# Side-chain preferences of a minibinder against a YdhG-like domain-containing protein

The target is a YdhG-like domain-containing protein: MGIIDAHLERAATGNRAALSRVYAVAREATPDLTEGESYGMPALLYRGKGFVAALESKSHLGLYPFSGKVLPAISDRLAGFDWSQGALKFTAQHEIPDDLLHLIFETRRGEIDAQLDRKKR

The starting design is a minibinder of 76 residues: MSRRERREFKREHRRRKRLYERLKRLAYGSEEASDYVQEIGDLLALAAADPGMADRLFGQIDEKLAKLRREVAKLQ

The predicted pose of the binder on its target:
């Protein structure tokens, strides 16, 4: 059992499907994801970098792209959701649409690729 | 989180962000510093989004700020 599945088992029953869907879409959209921790949060990793975590808070769920630039860069697409530079808030009753999830993951993947490909020069 | 704790968190976050912004400006154009600049910016955003992890994240931010400061010193 991986670290993501173990964390989901501890989530409230009403939230598990919504959290699981974030990870399912990420794996579907992005090759070579691994499970791990990023800054102490259970997360999917891309090329060793924190890619996404989806976690419960007291009154909402949070999507964390481990980036201060991803969400601002697509802010015109975030209408209807509360968000900050570091988190997009959602609930089991108001989930993030698949097309927005794909955009977030595409943006984060491109950010990681740009960073790491620059270093290989 | 109490009102006092939230106010202290905001103060501590702002203090780190101000130092970061100064060091980022001094590091402009440096490839050696660019990873620290990106990482610290990401951590500051995460800390603002999840104050419950503030102590852990502030510790990591402080460690990386020290490294960024050393890289900036090499440029002067």
């Amino acid at each position: 059992m991986g670290i993501i599945d173990a964390h989901l088992e501890r989530a409230a029953t009403g939230n598990r499907a919504a959290l699981s869907r974030v990870y399912a879409v990420a794996r579907e959209a992005t090759p070579d994801l691994t499970e791990g921790e990023s800054y102490g949060m259970p997360a999917l990793l891309y090329r060793g970098k924190g890619f996404v975590a989806a976690l419960e808070s007291k009154s909402h769920l949070g999507l964390y792209p481990f980036s201060g630039k991803v969400l601002p860069a697509i802010s015109d697409r975030l209408a209807g959701f509360d968000w900050s530079q570091g988190a997009l808030k959602f609930t089991a009753q108001h989930e993030i649409p698949d097309d927005l999830l794909h955009l977030i993951f595409e943006t984060r993947r491109g950010e990681i690729d740009a960073q790491l490909d620059r270093k290989k020069r | 989180m109490s009102r006092r704790e939230r106010r202290e968190f905001k103060r501590e976050h702002r203090r780190r962000k101000r130092l970061y912004e100064r060091l980022k400006r001094l590091a402009y154009g440096s490839e050696e510093a660019s990873d620290y600049v990106q990482e610290i910016g990401d951590l500051l955003a995460l800390a603002a989004a999840d104050p419950g992890m503030a102590d852990r994240l502030f510790g990591q931010i402080d460690e990386k700020l020290a490294k960024l400061r050393r890289e900036v010193a090499k440029l002067q």

The site combines an aromatic and hydrophobic surface (target Tyr39, Met41, Tyr64 and Phe66), loops around target Gly68 and Gly86, and a helix bearing target Gln115, Arg118 and Lys119. The binder meets it with helices 2 and 3 and the loop between them. All structures, and the binding outcomes drawn from them, are computed rather than measured. Each mutant alters one binder residue in the running best and is compared with that design.

1. The predicted consequence of Gln60→Phe is stronger binding. Both side chains reach from helix 3 to target Tyr39, but an aromatic ring probably offers the tyrosine a better packing surface than a polar amide does. Although binder Leu46 loses its own contact with that tyrosine, this mutant becomes the running best.

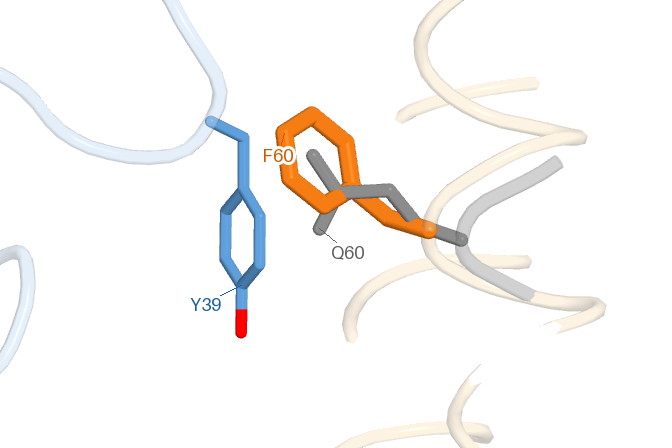
Gln60→Phe beside target Tyr39, with the old side chain in gray, the new one in orange and the target in blue. Dashes in these pictures mark polar contacts in a single prediction; the description keeps to bonds found in a majority of the models.

2. For Gln38→Tyr, the computed verdict on binding is unfavorable. The helix 2 glutamine hydrogen-bonds to target Gln115, whereas tyrosine only grazes target Lys69, Gln115 and Arg118. Losing that bond appears to outweigh the hydrogen bond and packing that binder Glu39 gains with target Tyr39. Gln38 stays.

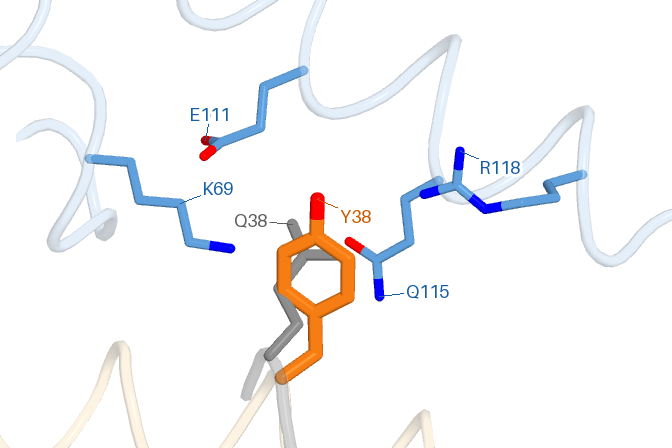
Gln38→Tyr with target Lys69, Glu111, Gln115 and Arg118.

3. In silico, Phe60→Leu should lower affinity sharply. Leucine still rests against target Tyr39, and binder Leu46 regains its contact there, so the contacts alone do not explain the drop. Hydrophobicity seems insufficient without the broad, flat face of phenylalanine, which is retained.

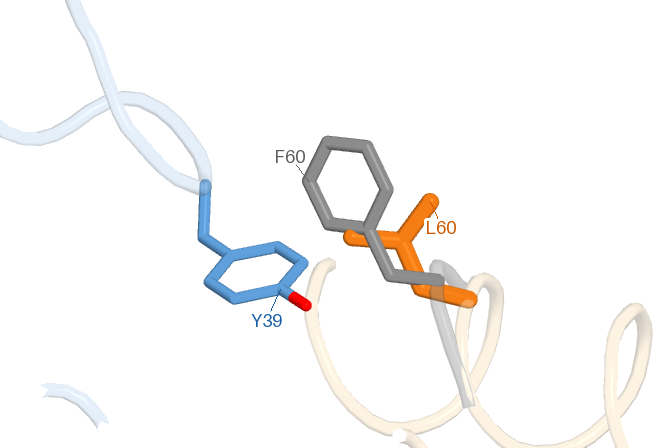
Phe60→Leu beside target Tyr39.

4. The modelled consequence of Leu46→Phe is much weaker binding. From helix 2, leucine nestles against target Met41, Tyr64 and Phe66. Phenylalanine keeps only the last of these and meets target Ser67 and Gly86 instead, suggesting that the rigid ring cannot fit where the branched chain does. The mutation is dropped.

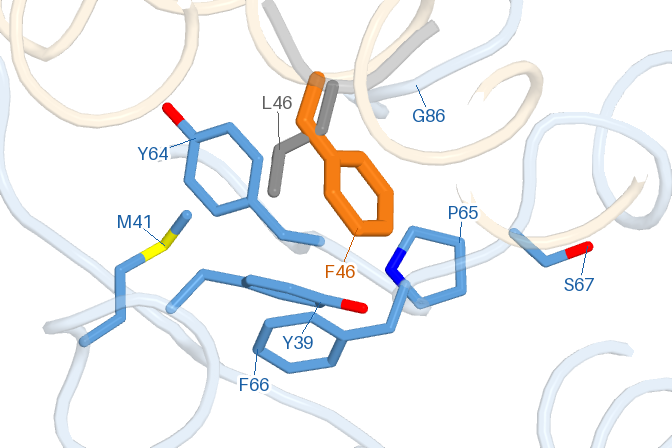
Leu46→Phe among target residues including Met41, Tyr64, Phe66, Ser67 and Gly86.

5. For Leu46→Glu, the predicted verdict is strongly unfavorable. The mutant cannot be placed reliably on the target, so its contacts are unknown. A carboxylate would presumably be costly to bury against target Met41, Tyr64 and Phe66, which offer no compensating charge. Leucine remains.

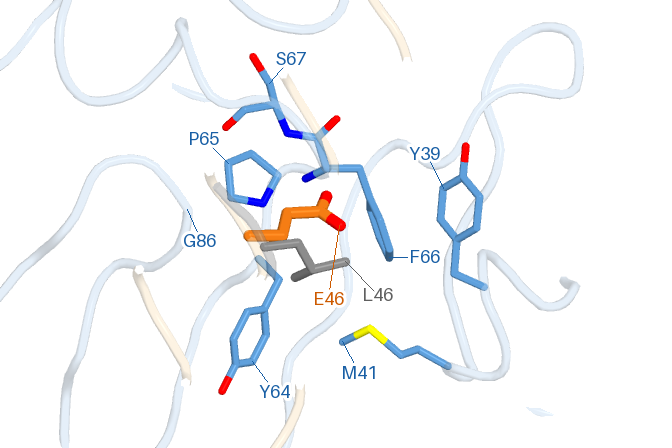
Leu46→Glu laid onto the earlier design's pose, near target Met41, Tyr64 and Phe66.

6. By computation, Phe60→Arg should greatly reduce affinity. Arginine lies against target Tyr39, as glutamine, leucine and phenylalanine all do. Merely reaching the tyrosine is therefore not enough, and the likely advantage of Phe60, which is kept, is its uncharged aromatic ring.

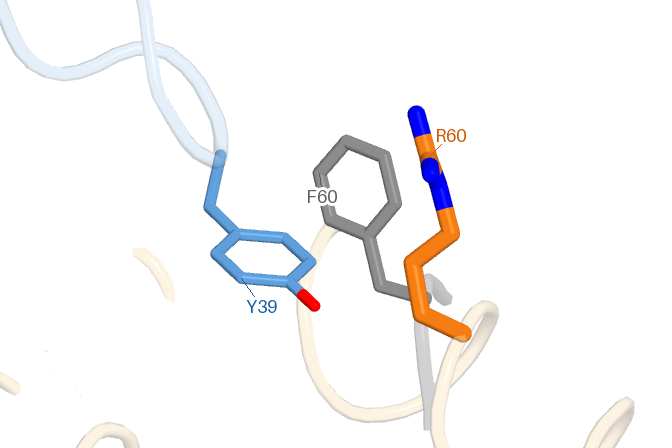
Phe60→Arg beside target Tyr39.

7. The expected consequence of Ser34→Asn is essentially unchanged binding. Either small polar residue on helix 2 makes only glancing contact with target Arg118. Binder Glu39 gains a hydrogen bond and packing with target Tyr39, without evident net benefit, and the running best keeps serine.

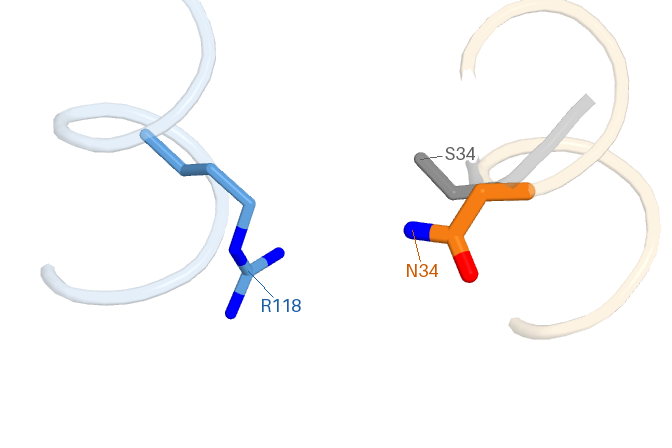
Ser34→Asn beside target Arg118.

8. Turning to Gln38→His, the modelled verdict is unfavorable. Histidine brushes target Lys69 and Arg118 but forfeits the hydrogen bond to target Gln115. Both rings tried here lose that bond, which suggests that it depends on the reach and flexibility of glutamine. The mutation is set aside.

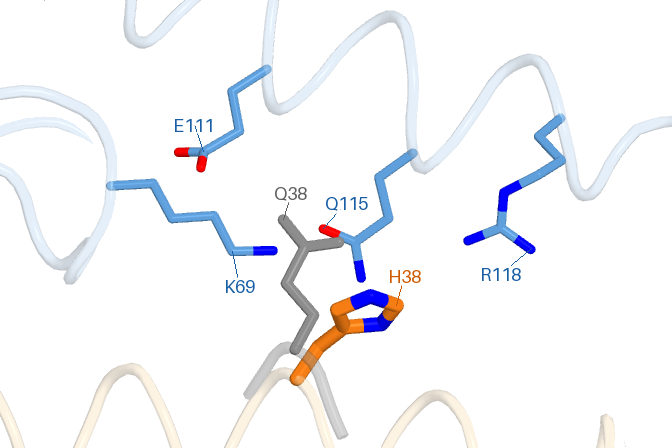
Gln38→His with target Lys69, Glu111, Gln115 and Arg118.

9. In silico, Ala45→Met should lower affinity substantially. The helix 2 alanine sits against target Gln85. Methionine keeps this contact and adds target Gly68, while binder Glu39 gains a hydrogen bond to target Tyr39. These additions do not account for the loss, though a long side chain may crowd the target loops. Alanine is retained.

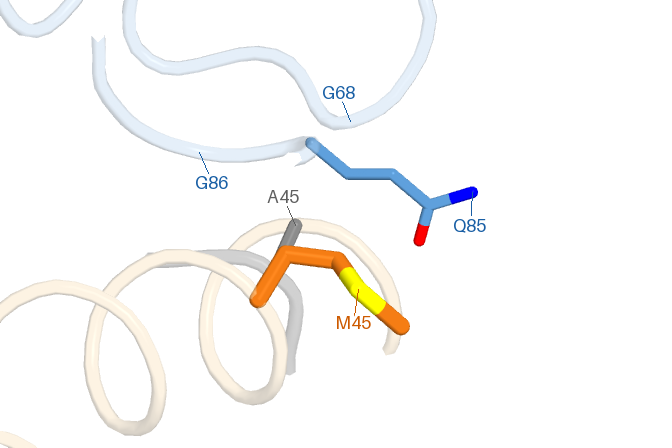
Ala45→Met with target Gly68, Gln85 and Gly86.

10. The predicted consequence of Leu46→Ile is weaker binding. Isoleucine holds on to target Phe66 but loses target Met41 and Tyr64. Nearby, binder Asp50 comes against target Tyr64, and binder Ala49 leaves target Gly86. Since the two isomers differ in where they branch, shape appears to matter here alongside hydrophobicity. Leu46 stays.

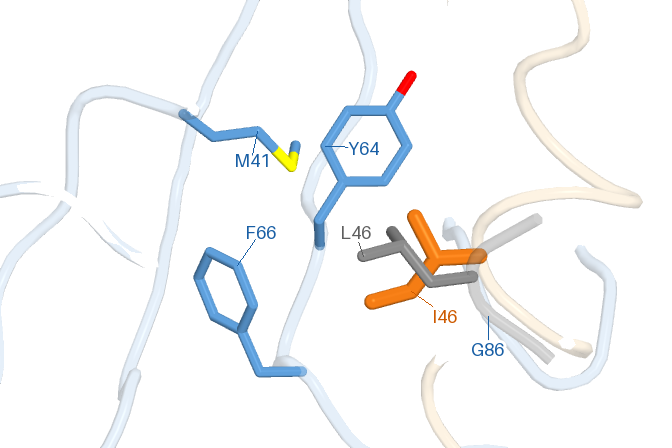
Leu46→Ile with target Met41, Tyr64, Phe66 and Gly86.

11. For Glu31→Trp, the computed verdict is unfavorable. The helix 2 glutamate only skims target Arg118, and tryptophan finds no consistent partner, although binder Asp35 gains packing against target Lys119. The contacts explain little, but the lost negative charge may have attracted the basic target helix from a distance. Glutamate is kept.

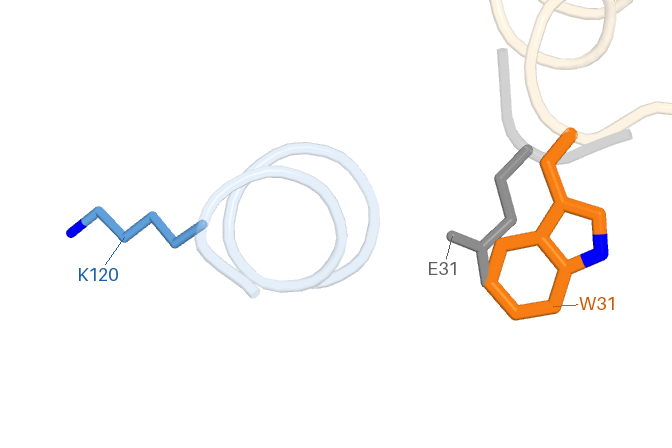
Glu31→Trp with target Lys120.

12. In the model, Asp35→Thr should leave affinity about the same. The helix 2 aspartate hydrogen-bonds to target Gln115 and forms salt bridges with target Arg118 and Lys119, whereas threonine scarcely reaches the lysine. Those interactions may bring little net gain because water competes for the same groups. The running best retains aspartate.

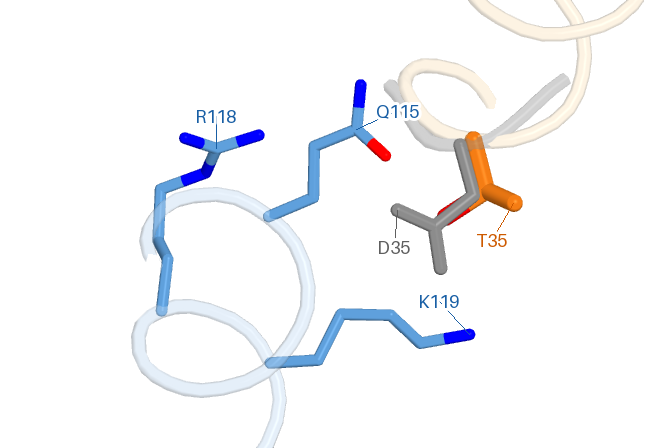
Asp35→Thr with target Gln115, Arg118 and Lys119.

13. The expected consequence of Ala49→Leu is much weaker binding. The helix 2 alanine fits against target Gly86 and Ala87, while the leucine mutant yields no dependable bound arrangement. A plausible reading is that this close approach to the target loop leaves room for little more than a methyl group. Ala49 remains.

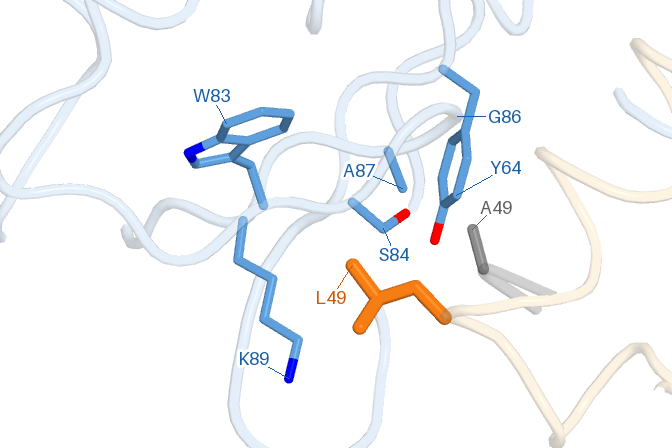
Ala49→Leu among target residues including Tyr64, Trp83, Gly86 and Ala87.

14. Looking at Asp42→Ser, the predicted verdict is unfavorable. Both residues touch target Ser67 from helix 2, but only aspartate hydrogen-bonds to the backbone of target Gly68, a distance serine is probably too short to span. New hydrogen bonding and packing between binder Glu39 and target Tyr39 do not compensate, and Asp42 is kept.

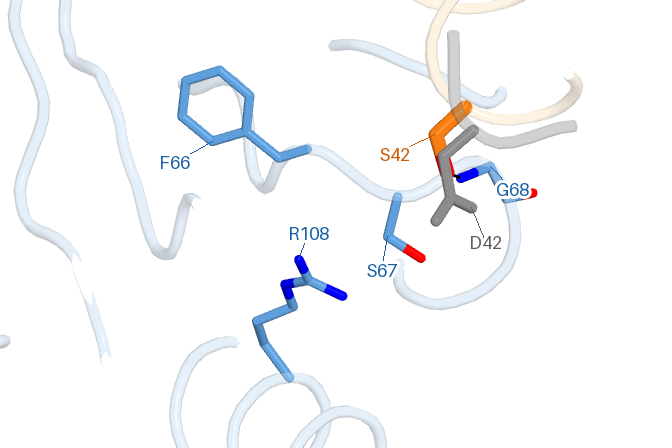
Asp42→Ser with target Phe66, Ser67, Gly68 and Arg108.

15. In silico, Arg56→Glu should lower affinity steeply. The helix 3 arginine lies against target Gly40, but the mutant's placement is too uncertain to assign contacts. The mutation both shortens the side chain and reverses its charge, and either could be responsible. Arginine stays.

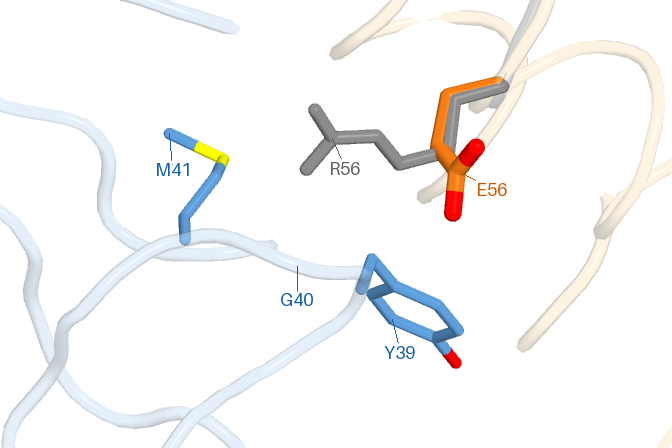
Arg56→Glu laid onto the earlier design's pose, with target Tyr39, Gly40 and Met41.

16. The modelled consequence of Met53→Arg is stronger binding. This binder loop position leans on target Met41 before and after, so the contacts leave the gain unexplained. Arginine may preserve the packing through its aliphatic stem while presenting a charged tip to water. Arg53 joins Phe60 in the running best.

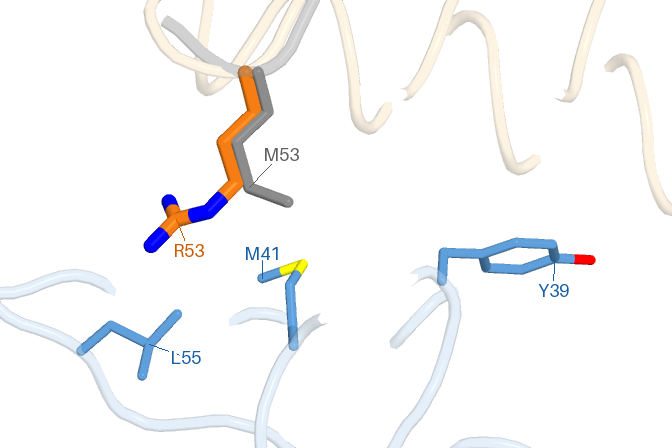
Met53→Arg with target Tyr39, Met41 and Leu55.

17. For Asp50→Leu, the computed verdict is favorable. Aspartate in the binder loop has only marginal contact with target Tyr64, whereas leucine settles against both that ring and target Met41. Replacing a carboxylate with hydrocarbon probably extends the hydrophobic patch around binder Leu46. Although binder Ala49 loses contact with target Ala87, the mutation is carried forward.

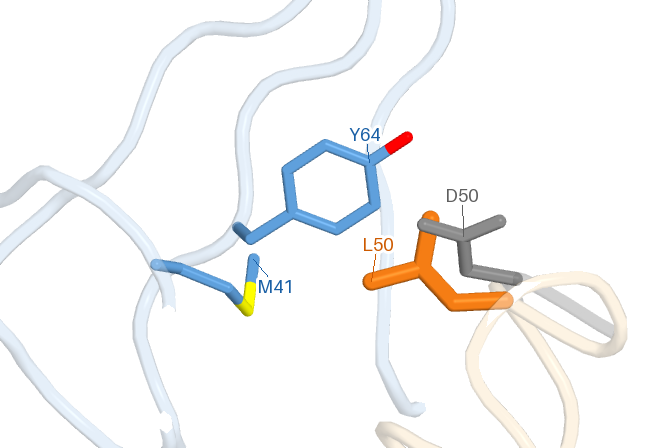
Asp50→Leu with target Met41 and Tyr64.

The best design overall carries Asp50→Leu/Met53→Arg/Gln60→Phe. Its interface is modelled with confidence, and it is predicted to bind far better than the starting design.

Its sequence is: MSRRERREFKREHRRRKRLYERLKRLAYGSEEASDYVQEIGDLLALAAALPGRADRLFGFIDEKLAKLRREVAKLQ

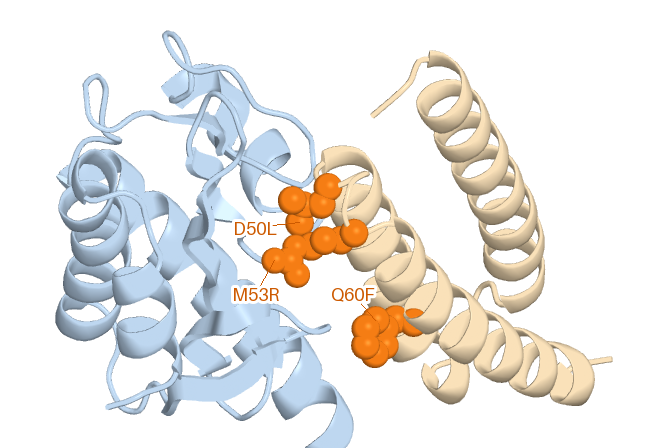
The final complex, with the target in pale blue, the binder in pale orange and the side chains that differ from the start as orange spheres.

Against this target, the predictions favor well-fitted nonpolar packing. Binder Phe60 meets target Tyr39, and it outranks glutamine, leucine and arginine in that role. Binder Leu46 and Leu50 together cover target Met41, Tyr64 and Phe66, with arginine preferred to methionine at nearby binder position 53. The favored polar residues are binder Gln38, bonded to target Gln115, and binder Asp42, bonded to the backbone of target Gly68. Binder Glu31 and Arg56 are also preferred to the replacements tried, although neither is a clear contact in the final complex. Binder positions 34 and 35 tolerate asparagine and threonine, respectively.

The predictions disfavor enlarging binder Ala45 or Ala49 beside the target loops, placing a ring at position 38, shortening Asp42, or introducing a ring, a negative charge or different branching at position 46.